# Tuning a nanobody against a YolD-like protein

The target is a bacterial YolD-like protein, or possibly one domain of it.

Target sequence: MSDRARQFMPFSPLKGYYDLIEKCERIKEPKIELTEDMLEIISQKLNKIEKGIMIKVKYYDVDSYVEIEGMISNIDKIYNNLTVIKTVIKFEDIYDISFV

The binding site spans helices, strands and loops. The binder is a nanobody with three binding loops, CDR1 to CDR3.

Starting nanobody: QVQLVESGGGLVQAGGSLRLSCAASGSNASILIMGWYRQAPGKQRELVATIGSLGKTKYADSVKGRFTISRDNAKNTVYLQMNSLKPEDTAVYYCRHVVLGGMTLRHYWGQGTQVTVSS

Modelled complex:
Amino acid sequence: MSDRARQFMPFSPLKGYYDLIEKCERIKEPKIELTEDMLEIISQKLNKIEKGIMIKVKYYDVDSYVEIEGMISNIDKIYNNLTVIKTVIKFEDIYDISFV
Amino acid sequence: QVQLVESGGGLVQAGGSLRLSCAASGSNASILIMGWYRQAPGKQRELVATIGSLGKTKYADSVKGRFTISRDNAKNTVYLQMNSLKPEDTAVYYCRHVVLGGMTLRHYWGQGTQVTVSS
Repeated sequence: MSDRARQFMPFSPLKGYYDLIEKCERIKEPKIELTEDMLEIISQKLNKIEKGIMIKVKYYDVDSYVEIEGMISNIDKIYNNLTVIKTVIKFEDIYDISFV
Repeated sequence: QVQLVESGGGLVQAGGSLRLSCAASGSNASILIMGWYRQAPGKQRELVATIGSLGKTKYADSVKGRFTISRDNAKNTVYLQMNSLKPEDTAVYYCRHVVLGGMTLRHYWGQGTQVTVSS
């Protein structure tokens, strides 16, 4: 597409301009404040996960929600995170867990 | 274990103000929800206000516009600014924290602080 052609234009400030375009392609959303009832549901689901099962998880990643599906490779109860394939997800950023 | 220490209660005349504080100690877990509840003699404990980790607040209808809840995450402390106090606000006020410890939600309560509003 013409975006690569634009990399060769002397547009000031060119680096910042292309960084902005990349960020705009990712739809930004505010993090949702979970209710106590929603947190209880997530906690119940967290108590059912174990290493080696397949899940689909929706979580807040920097500036938007992302959904990934994969095998749980690690659960860290001390630092409150889980790893899906190679993605480390903090429990506090989880919006929903589904069992595949 | 988490310990909750409440302060700021006391006796005040109607129309006055008080500020309650509740500090949590002894935990490295994330505190997800902080809140205040109250119990008047002969009545059930009722919600006054809650505040989530992102600052979203909820108030009982009876205190809206008069009470303001806030939190200081660095100090693990929740505050309740109580303005335009009425005799009906007389109660023991309890601090509550909801904490995710490992994979389990845990609820911690303070021992309560007396607020008495004289007419």

Residues are numbered sequentially along each chain, not by an antibody scheme. Every structure and binding outcome here comes from computation rather than experiment. Each step mutates the reference, meaning the best design so far, and is compared with it.

## Step 1: His107 to Arg

Consider His107 to Arg in CDR3. Does it raise, lower or preserve binding?

Prediction: It raises it.

Histidine only grazes the target's Glu36. Arginine, longer and positively charged, forms salt bridges with both Glu36 and Glu40, which probably explains the gain. Arg107 joins the reference.

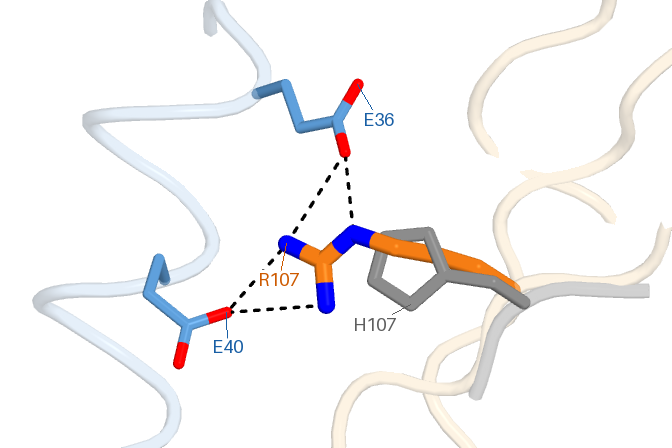
His107 to Arg beside Glu36 and Glu40, with the old side chain gray, the new one orange and target residues blue. Here and below, any dashes link polar atoms that lie close in one sampled model; a bond that most other predictions lack is treated as absent in the text.

## Step 2: Leu32 to Glu and Ile33 to Gly

Is binding diminished with Leu32 to Glu and Ile33 to Gly in CDR1?

Prediction: Yes, greatly.

In the reference, both residues rest against the target's Leu39, and Ile33 also meets Glu36. The variant cannot be placed reliably. Lost hydrophobic cover is a plausible cause, though the two mutations cannot be judged separately. The reference stands.

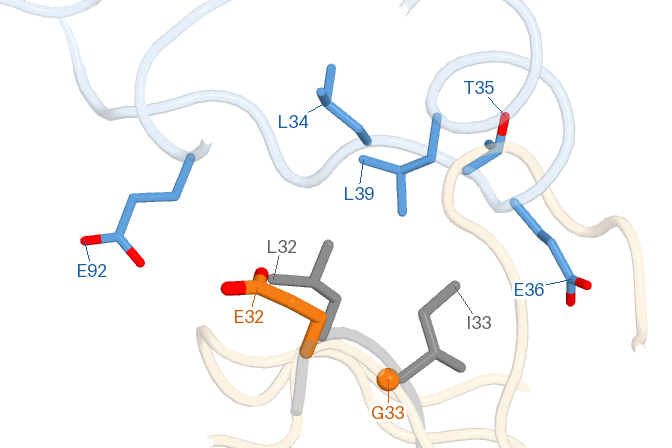
Leu32 to Glu and Ile33 to Gly, overlaid on the earlier pose, near target Leu34, Glu36, Leu39 and Glu92.

## Step 3: Leu32 to Phe

If we swap Leu32 for Phe, does the binder hold on any differently?

Prediction: Yes, it holds on better.

The ring keeps leucine's contact with the target's Leu39 and also reaches Leu34 and Glu92. In CDR2, Leu54 gains contact with the target's Ile32. A broader hydrophobic side chain seems to fill this space better, and Phe32 is kept.

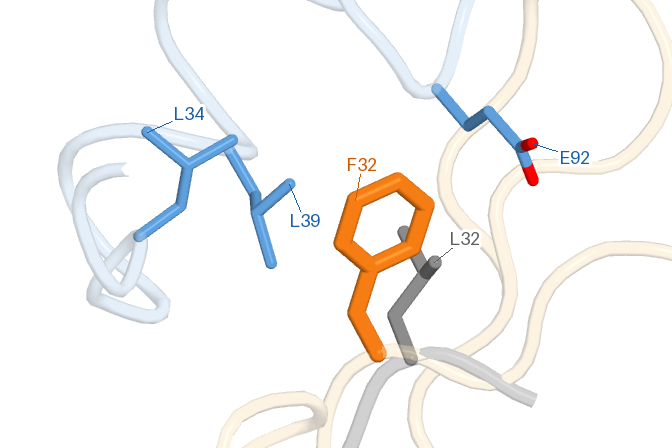
Leu32 to Phe with target Leu34, Leu39 and Glu92.

## Step 4: Gly101 to Leu and Leu105 to Asn

How does a CDR3 with Gly101 to Leu and Leu105 to Asn stack up against the reference?

Prediction: Far behind it.

Gly101 only brushes the target's Asn80, whereas Leu105 lies against Leu39 and Glu40, its backbone hydrogen-bonding to Ser43. No dependable pose emerges for the variant. Polar asparagine may suit Leu39 poorly, but added bulk at 101 could also matter. Both are dropped.

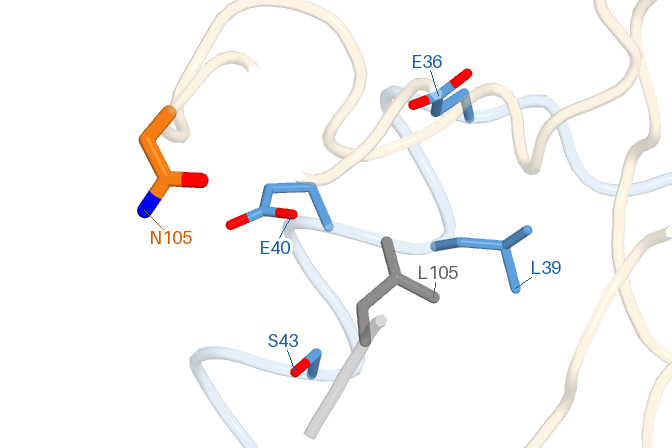
Leu105 to Asn, overlaid on the earlier pose, with target Glu36, Leu39, Glu40 and Ser43.

## Step 5: Arg107 to Asp

Consider Arg107 to Asp. Does binding rise, fall or stay level?

Prediction: It falls sharply.

Aspartate cannot make arginine's salt bridges to the target's Glu36 and Glu40, and would probably repel both. The binder's position becomes uncertain, so Arg107 stays.

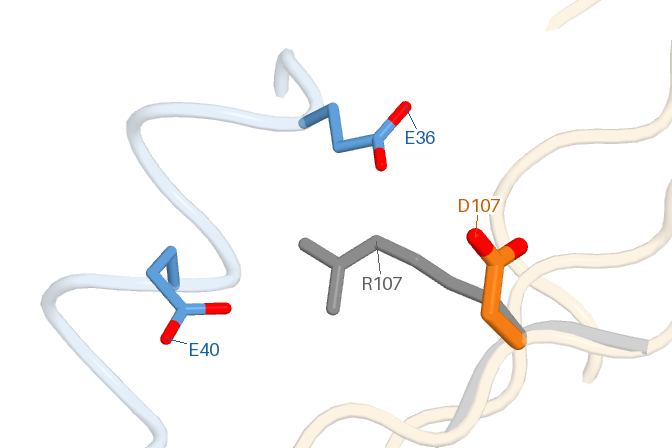
Arg107 to Asp, overlaid on the earlier pose, with target Glu36 and Glu40.

## Step 6: Ser30 to Gly

Is binding diminished by Ser30 to Gly in CDR1?

Prediction: No, it is essentially undiminished.

Serine's hydrogen bond to the target's Glu92 disappears, and glycine makes no lasting contact. Meanwhile, the binder's Leu100 picks up Ser43. The hydrogen bond appears dispensable, but with no gain the reference is unchanged.

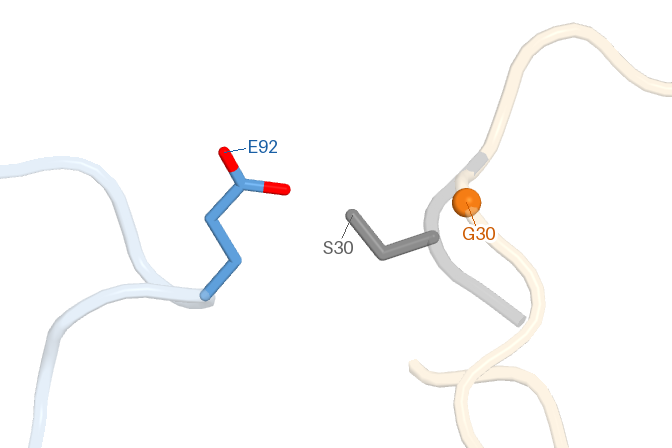
Ser30 to Gly beside target Glu92.

## Step 7: Lys56 to Asp

If we swap Lys56 for Asp in CDR2, does the binder's hold change?

Prediction: Not really; it is much as before.

Both residues lie against the target's Glu33 and hydrogen-bond to it through the backbone. Aspartate brings a like charge close without evident cost, perhaps because the backbone bond matters more here. Lys56 remains.

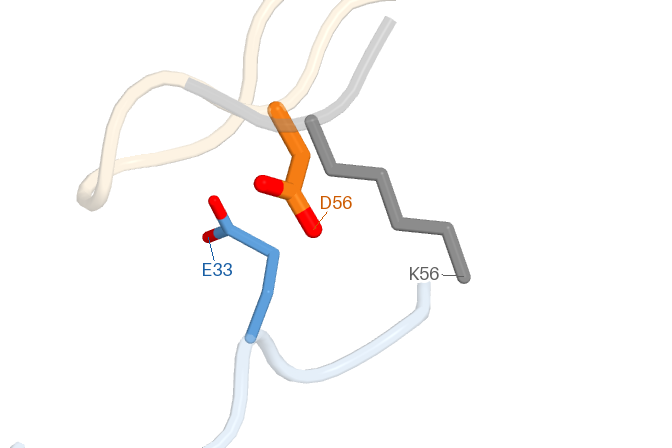
Lys56 to Asp beside target Glu33.

## Step 8: Ser30 to Ile and Ser53 to Arg

How does Ser30 to Ile, paired with Ser53 to Arg in CDR2, compare with the reference on binding?

Prediction: It comes out ahead.

Ile30 trades serine's hydrogen bond to the target's Glu92 for packing against Asn80 and Glu92. Arg53 keeps the backbone bond to Glu33 and adds a salt bridge to Glu92, while the binder's Val98 now meets Glu36. Either mutation could supply the gain, and both carry forward.

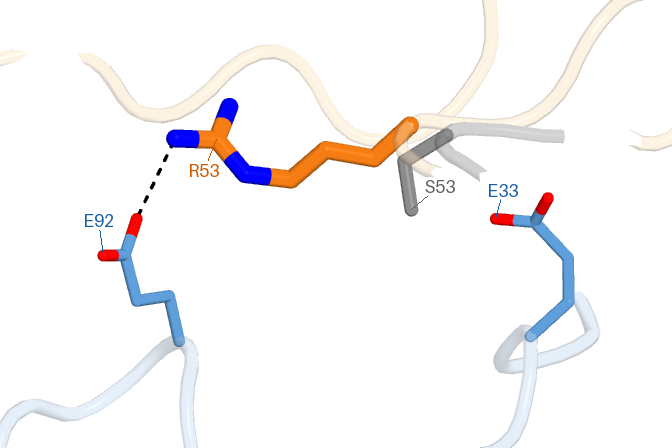
Ser53 to Arg with target Glu33 and Glu92.

## Step 9: Thr104 to Arg

Consider Thr104 to Arg in CDR3. Does it raise, lower or preserve binding?

Prediction: It roughly preserves it.

Both side chains merely skim the target's Ser43 and Asn47, and neighboring Met103 stops packing against Asn47. The new charge finds no acidic partner, which may be why it adds nothing. Thr104 stays.

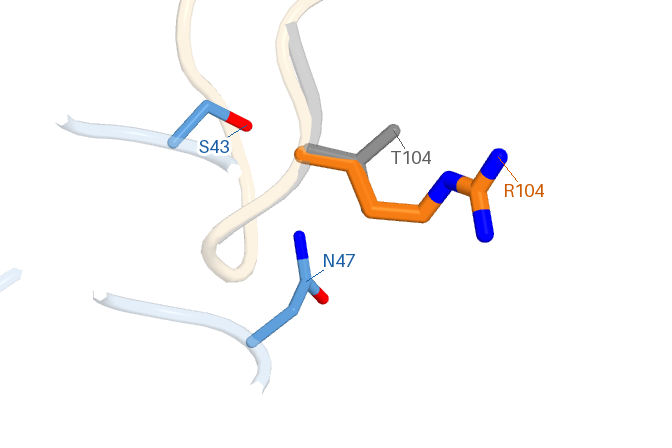
Thr104 to Arg with target Ser43 and Asn47.

## Step 10: Arg53 to Leu and Leu105 to Glu

Is binding diminished with Arg53 to Leu and Leu105 to Glu?

Prediction: Yes, severely.

Leucine cannot replace Arg53's salt bridge to the target's Glu92. Glutamate would put a negative charge where Leu105 covers Leu39 and Glu40. Either change could be responsible, and no trustworthy pose is available to help decide. Neither is kept.

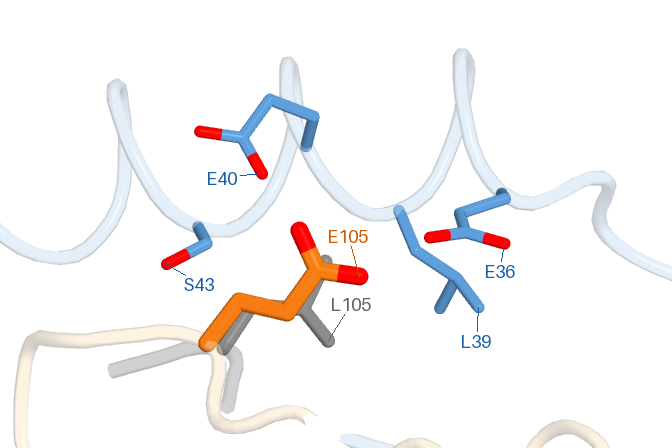
Leu105 to Glu, overlaid on the earlier pose, with target Glu36, Leu39, Glu40 and Ser43.

## Step 11: Gly101 to Val and Gly102 to Asp

If we swap in Gly101 to Val and Gly102 to Asp, does the binder hold on differently?

Prediction: Yes, it holds on better.

Position 101 has no consistent target contact before or after. Asp102 gives up glycine's backbone hydrogen bond to the target's Asn80 and only brushes Asn47 and Lys77. The binder's Met103 gains packing against Ile75 and loses it against Asn47.

These contacts do not clearly explain the gain, though replacing flexible glycines may steady CDR3. Both mutations join the reference.

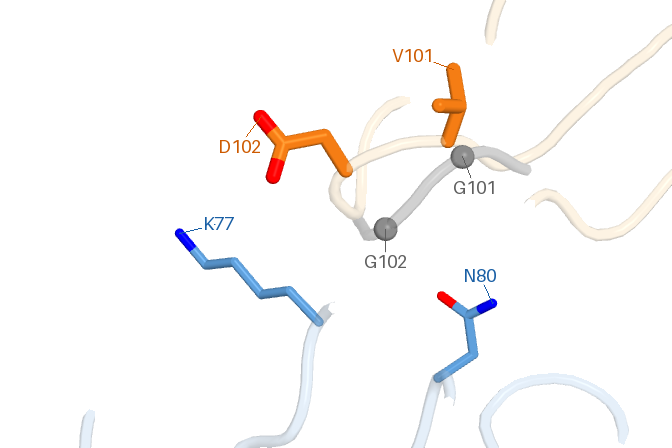
Gly101 to Val and Gly102 to Asp with target Lys77 and Asn80.

## Step 12: Ile30 to Val and Phe32 to Gln

How do Ile30 to Val and Phe32 to Gln together stack up against the reference?

Prediction: Far behind it.

The shorter Val30 loses the target's Glu92 and scarcely reaches Asn80. Gln32 still meets Leu39 but also loses Glu92, although Arg53 now leans against it. Thinner hydrophobic packing by CDR1 is the likely cause, and the pair is dropped.

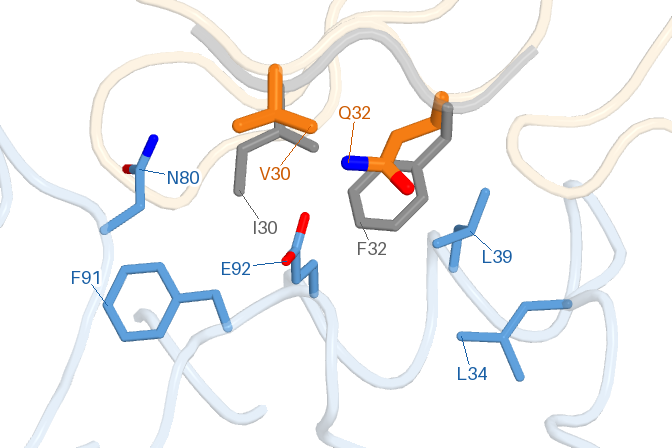
Ile30 to Val and Phe32 to Gln with target Leu34, Leu39, Asn80, Phe91 and Glu92.

## Step 13: Ala29 to Phe and Phe32 to Leu

Consider Ala29 to Phe with Phe32 to Leu, both in CDR1. Which way does binding go?

Prediction: It goes down.

Ala29 grazes the target's Asn80, while Phe29 finds no stable partner. Leu32 keeps Leu39 but loses Glu92. This fits the preference for Phe32 in step 3, though position 29 may contribute too. The reference stands.

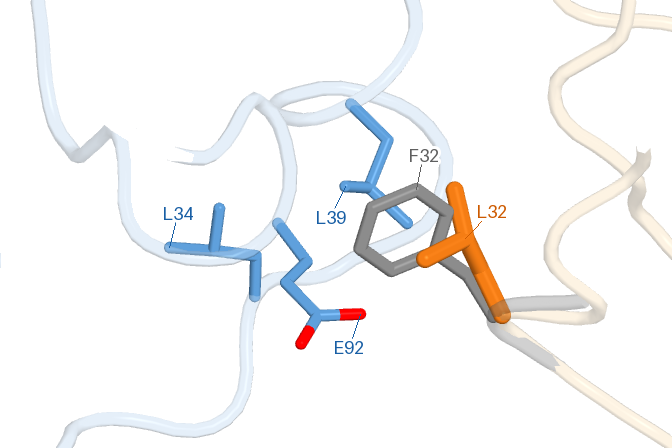
Phe32 to Leu with target Leu34, Leu39 and Glu92.

## Step 14: Ile33 to Glu and Leu100 to Thr

Is binding diminished with Ile33 to Glu in CDR1 and Leu100 to Thr in CDR3?

Prediction: Yes, greatly.

The binder's Ile33 rests on the target's Glu36 and Leu39; glutamate loses that packing and brings a like charge near Glu36. Thr100 keeps leucine's contact with Phe91 but exchanges Leu46 for Asn80.

Other binder contacts shift as well: Ile30 loses Asn80 and Glu92, Phe32 gains Phe91, and Met103 gains Asn80 but loses Ile49. Repulsion and lost hydrophobic contact may both contribute. Neither mutation is kept.

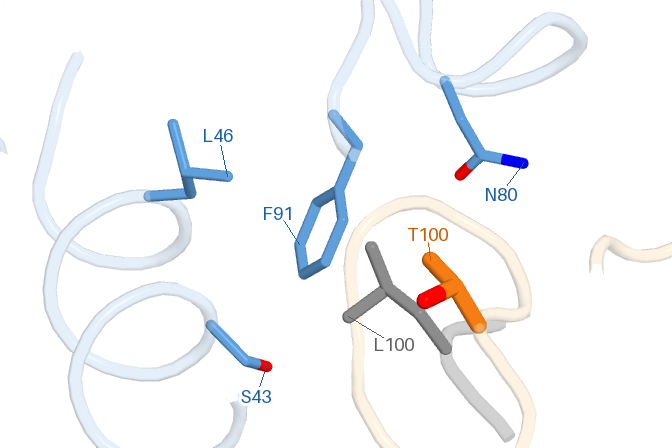
Leu100 to Thr with target Ser43, Leu46, Asn80 and Phe91.

## Step 15: Arg96 to Glu and Met103 to Gly

If we swap in Arg96 to Glu and Met103 to Gly in CDR3, does the binder's hold change?

Prediction: Yes, it loses much of its hold.

In the reference, Arg96 forms a salt bridge with the target's Glu36. Met103 nestles among Leu46, Ile49, Ile75, Lys77 and Phe91, its backbone hydrogen-bonding to Ser43 and Asn47.

The variant adopts a different pose, with Glu96 brushing the target's Ile32 and Gly103 making a backbone bond to Lys45. Losing either anchor could explain this, and both original residues stay.

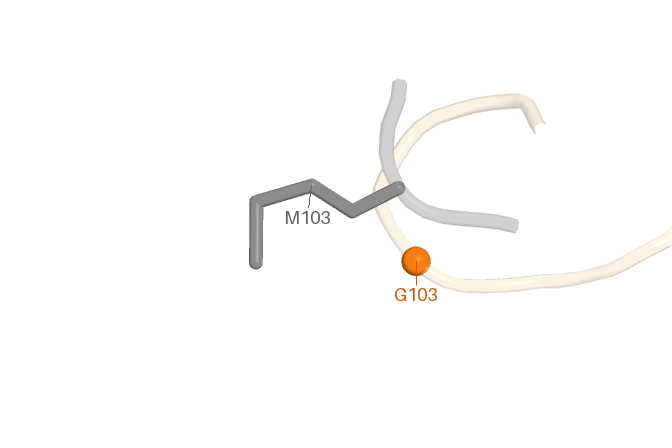
Met103 to Gly, with the old binder overlaid on the new pose and no target residue near enough to draw.

## Step 16: Asp102 to Glu

How does Asp102 to Glu stack up against the reference on binding?

Prediction: Roughly level.

Both acids make only glancing contact with the target's Asn47 and Lys77, so the extra length seems to offer nothing. Asp102 stays.

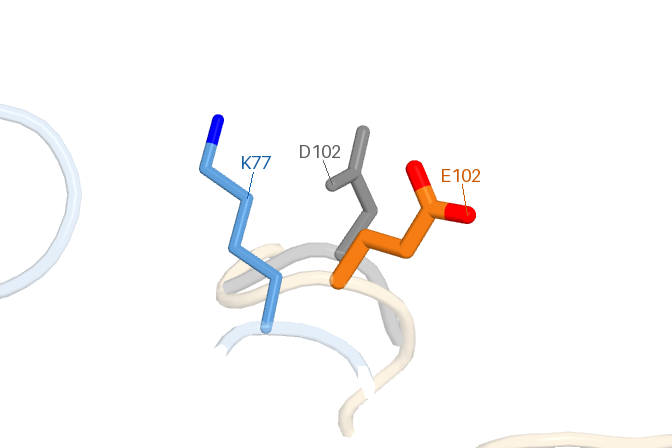
Asp102 to Glu beside target Lys77.

## The resulting design

The best design comes from step 11 and carries Ser30 to Ile, Leu32 to Phe, Ser53 to Arg, Gly101 to Val, Gly102 to Asp and His107 to Arg. It is predicted to bind far better than the start, with a confidently modelled interface.

Final nanobody: QVQLVESGGGLVQAGGSLRLSCAASGSNAIIFIMGWYRQAPGKQRELVATIGRLGKTKYADSVKGRFTISRDNAKNTVYLQMNSLKPEDTAVYYCRHVVLVDMTLRRYWGQGTQVTVSS

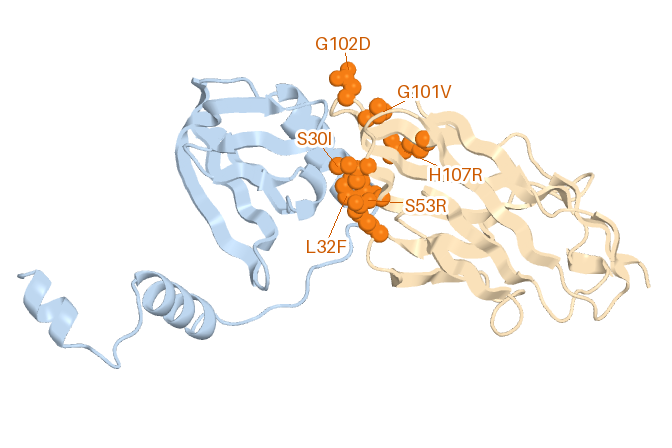
The final complex, with the target pale blue, the binder pale orange and side chains that differ from the start as orange spheres.

## What this target wants

The predictions favor positive charge facing the target's glutamates. The clearest case is the binder's Arg107, which bridges Glu36 and Glu40. Arg96 pairs with Glu36 and Arg53 with Glu92, though neither is tested alone.

They also favor substantial hydrophobic side chains, with the firmest support for Phe32 against the target's Leu39 and Glu92. The binder's Ile33 and Leu105 also cover Leu39, Leu100 and Met103 meet the patch around Leu46 and Phe91, and Ile30 lies against Asn80 and Glu92. Evidence for these five comes from paired mutations.

CDR2 positions 53 to 56 hold the target's Glu33 through backbone hydrogen bonds. Positions 56, 102 and 104 tolerate the single mutations tried.

The predictions argue against an acid at 107 and, less directly, at 32, 33, 96 or 105. They also discourage making the hydrophobic residues at 32, 33, 100, 103 and 105 smaller or more polar.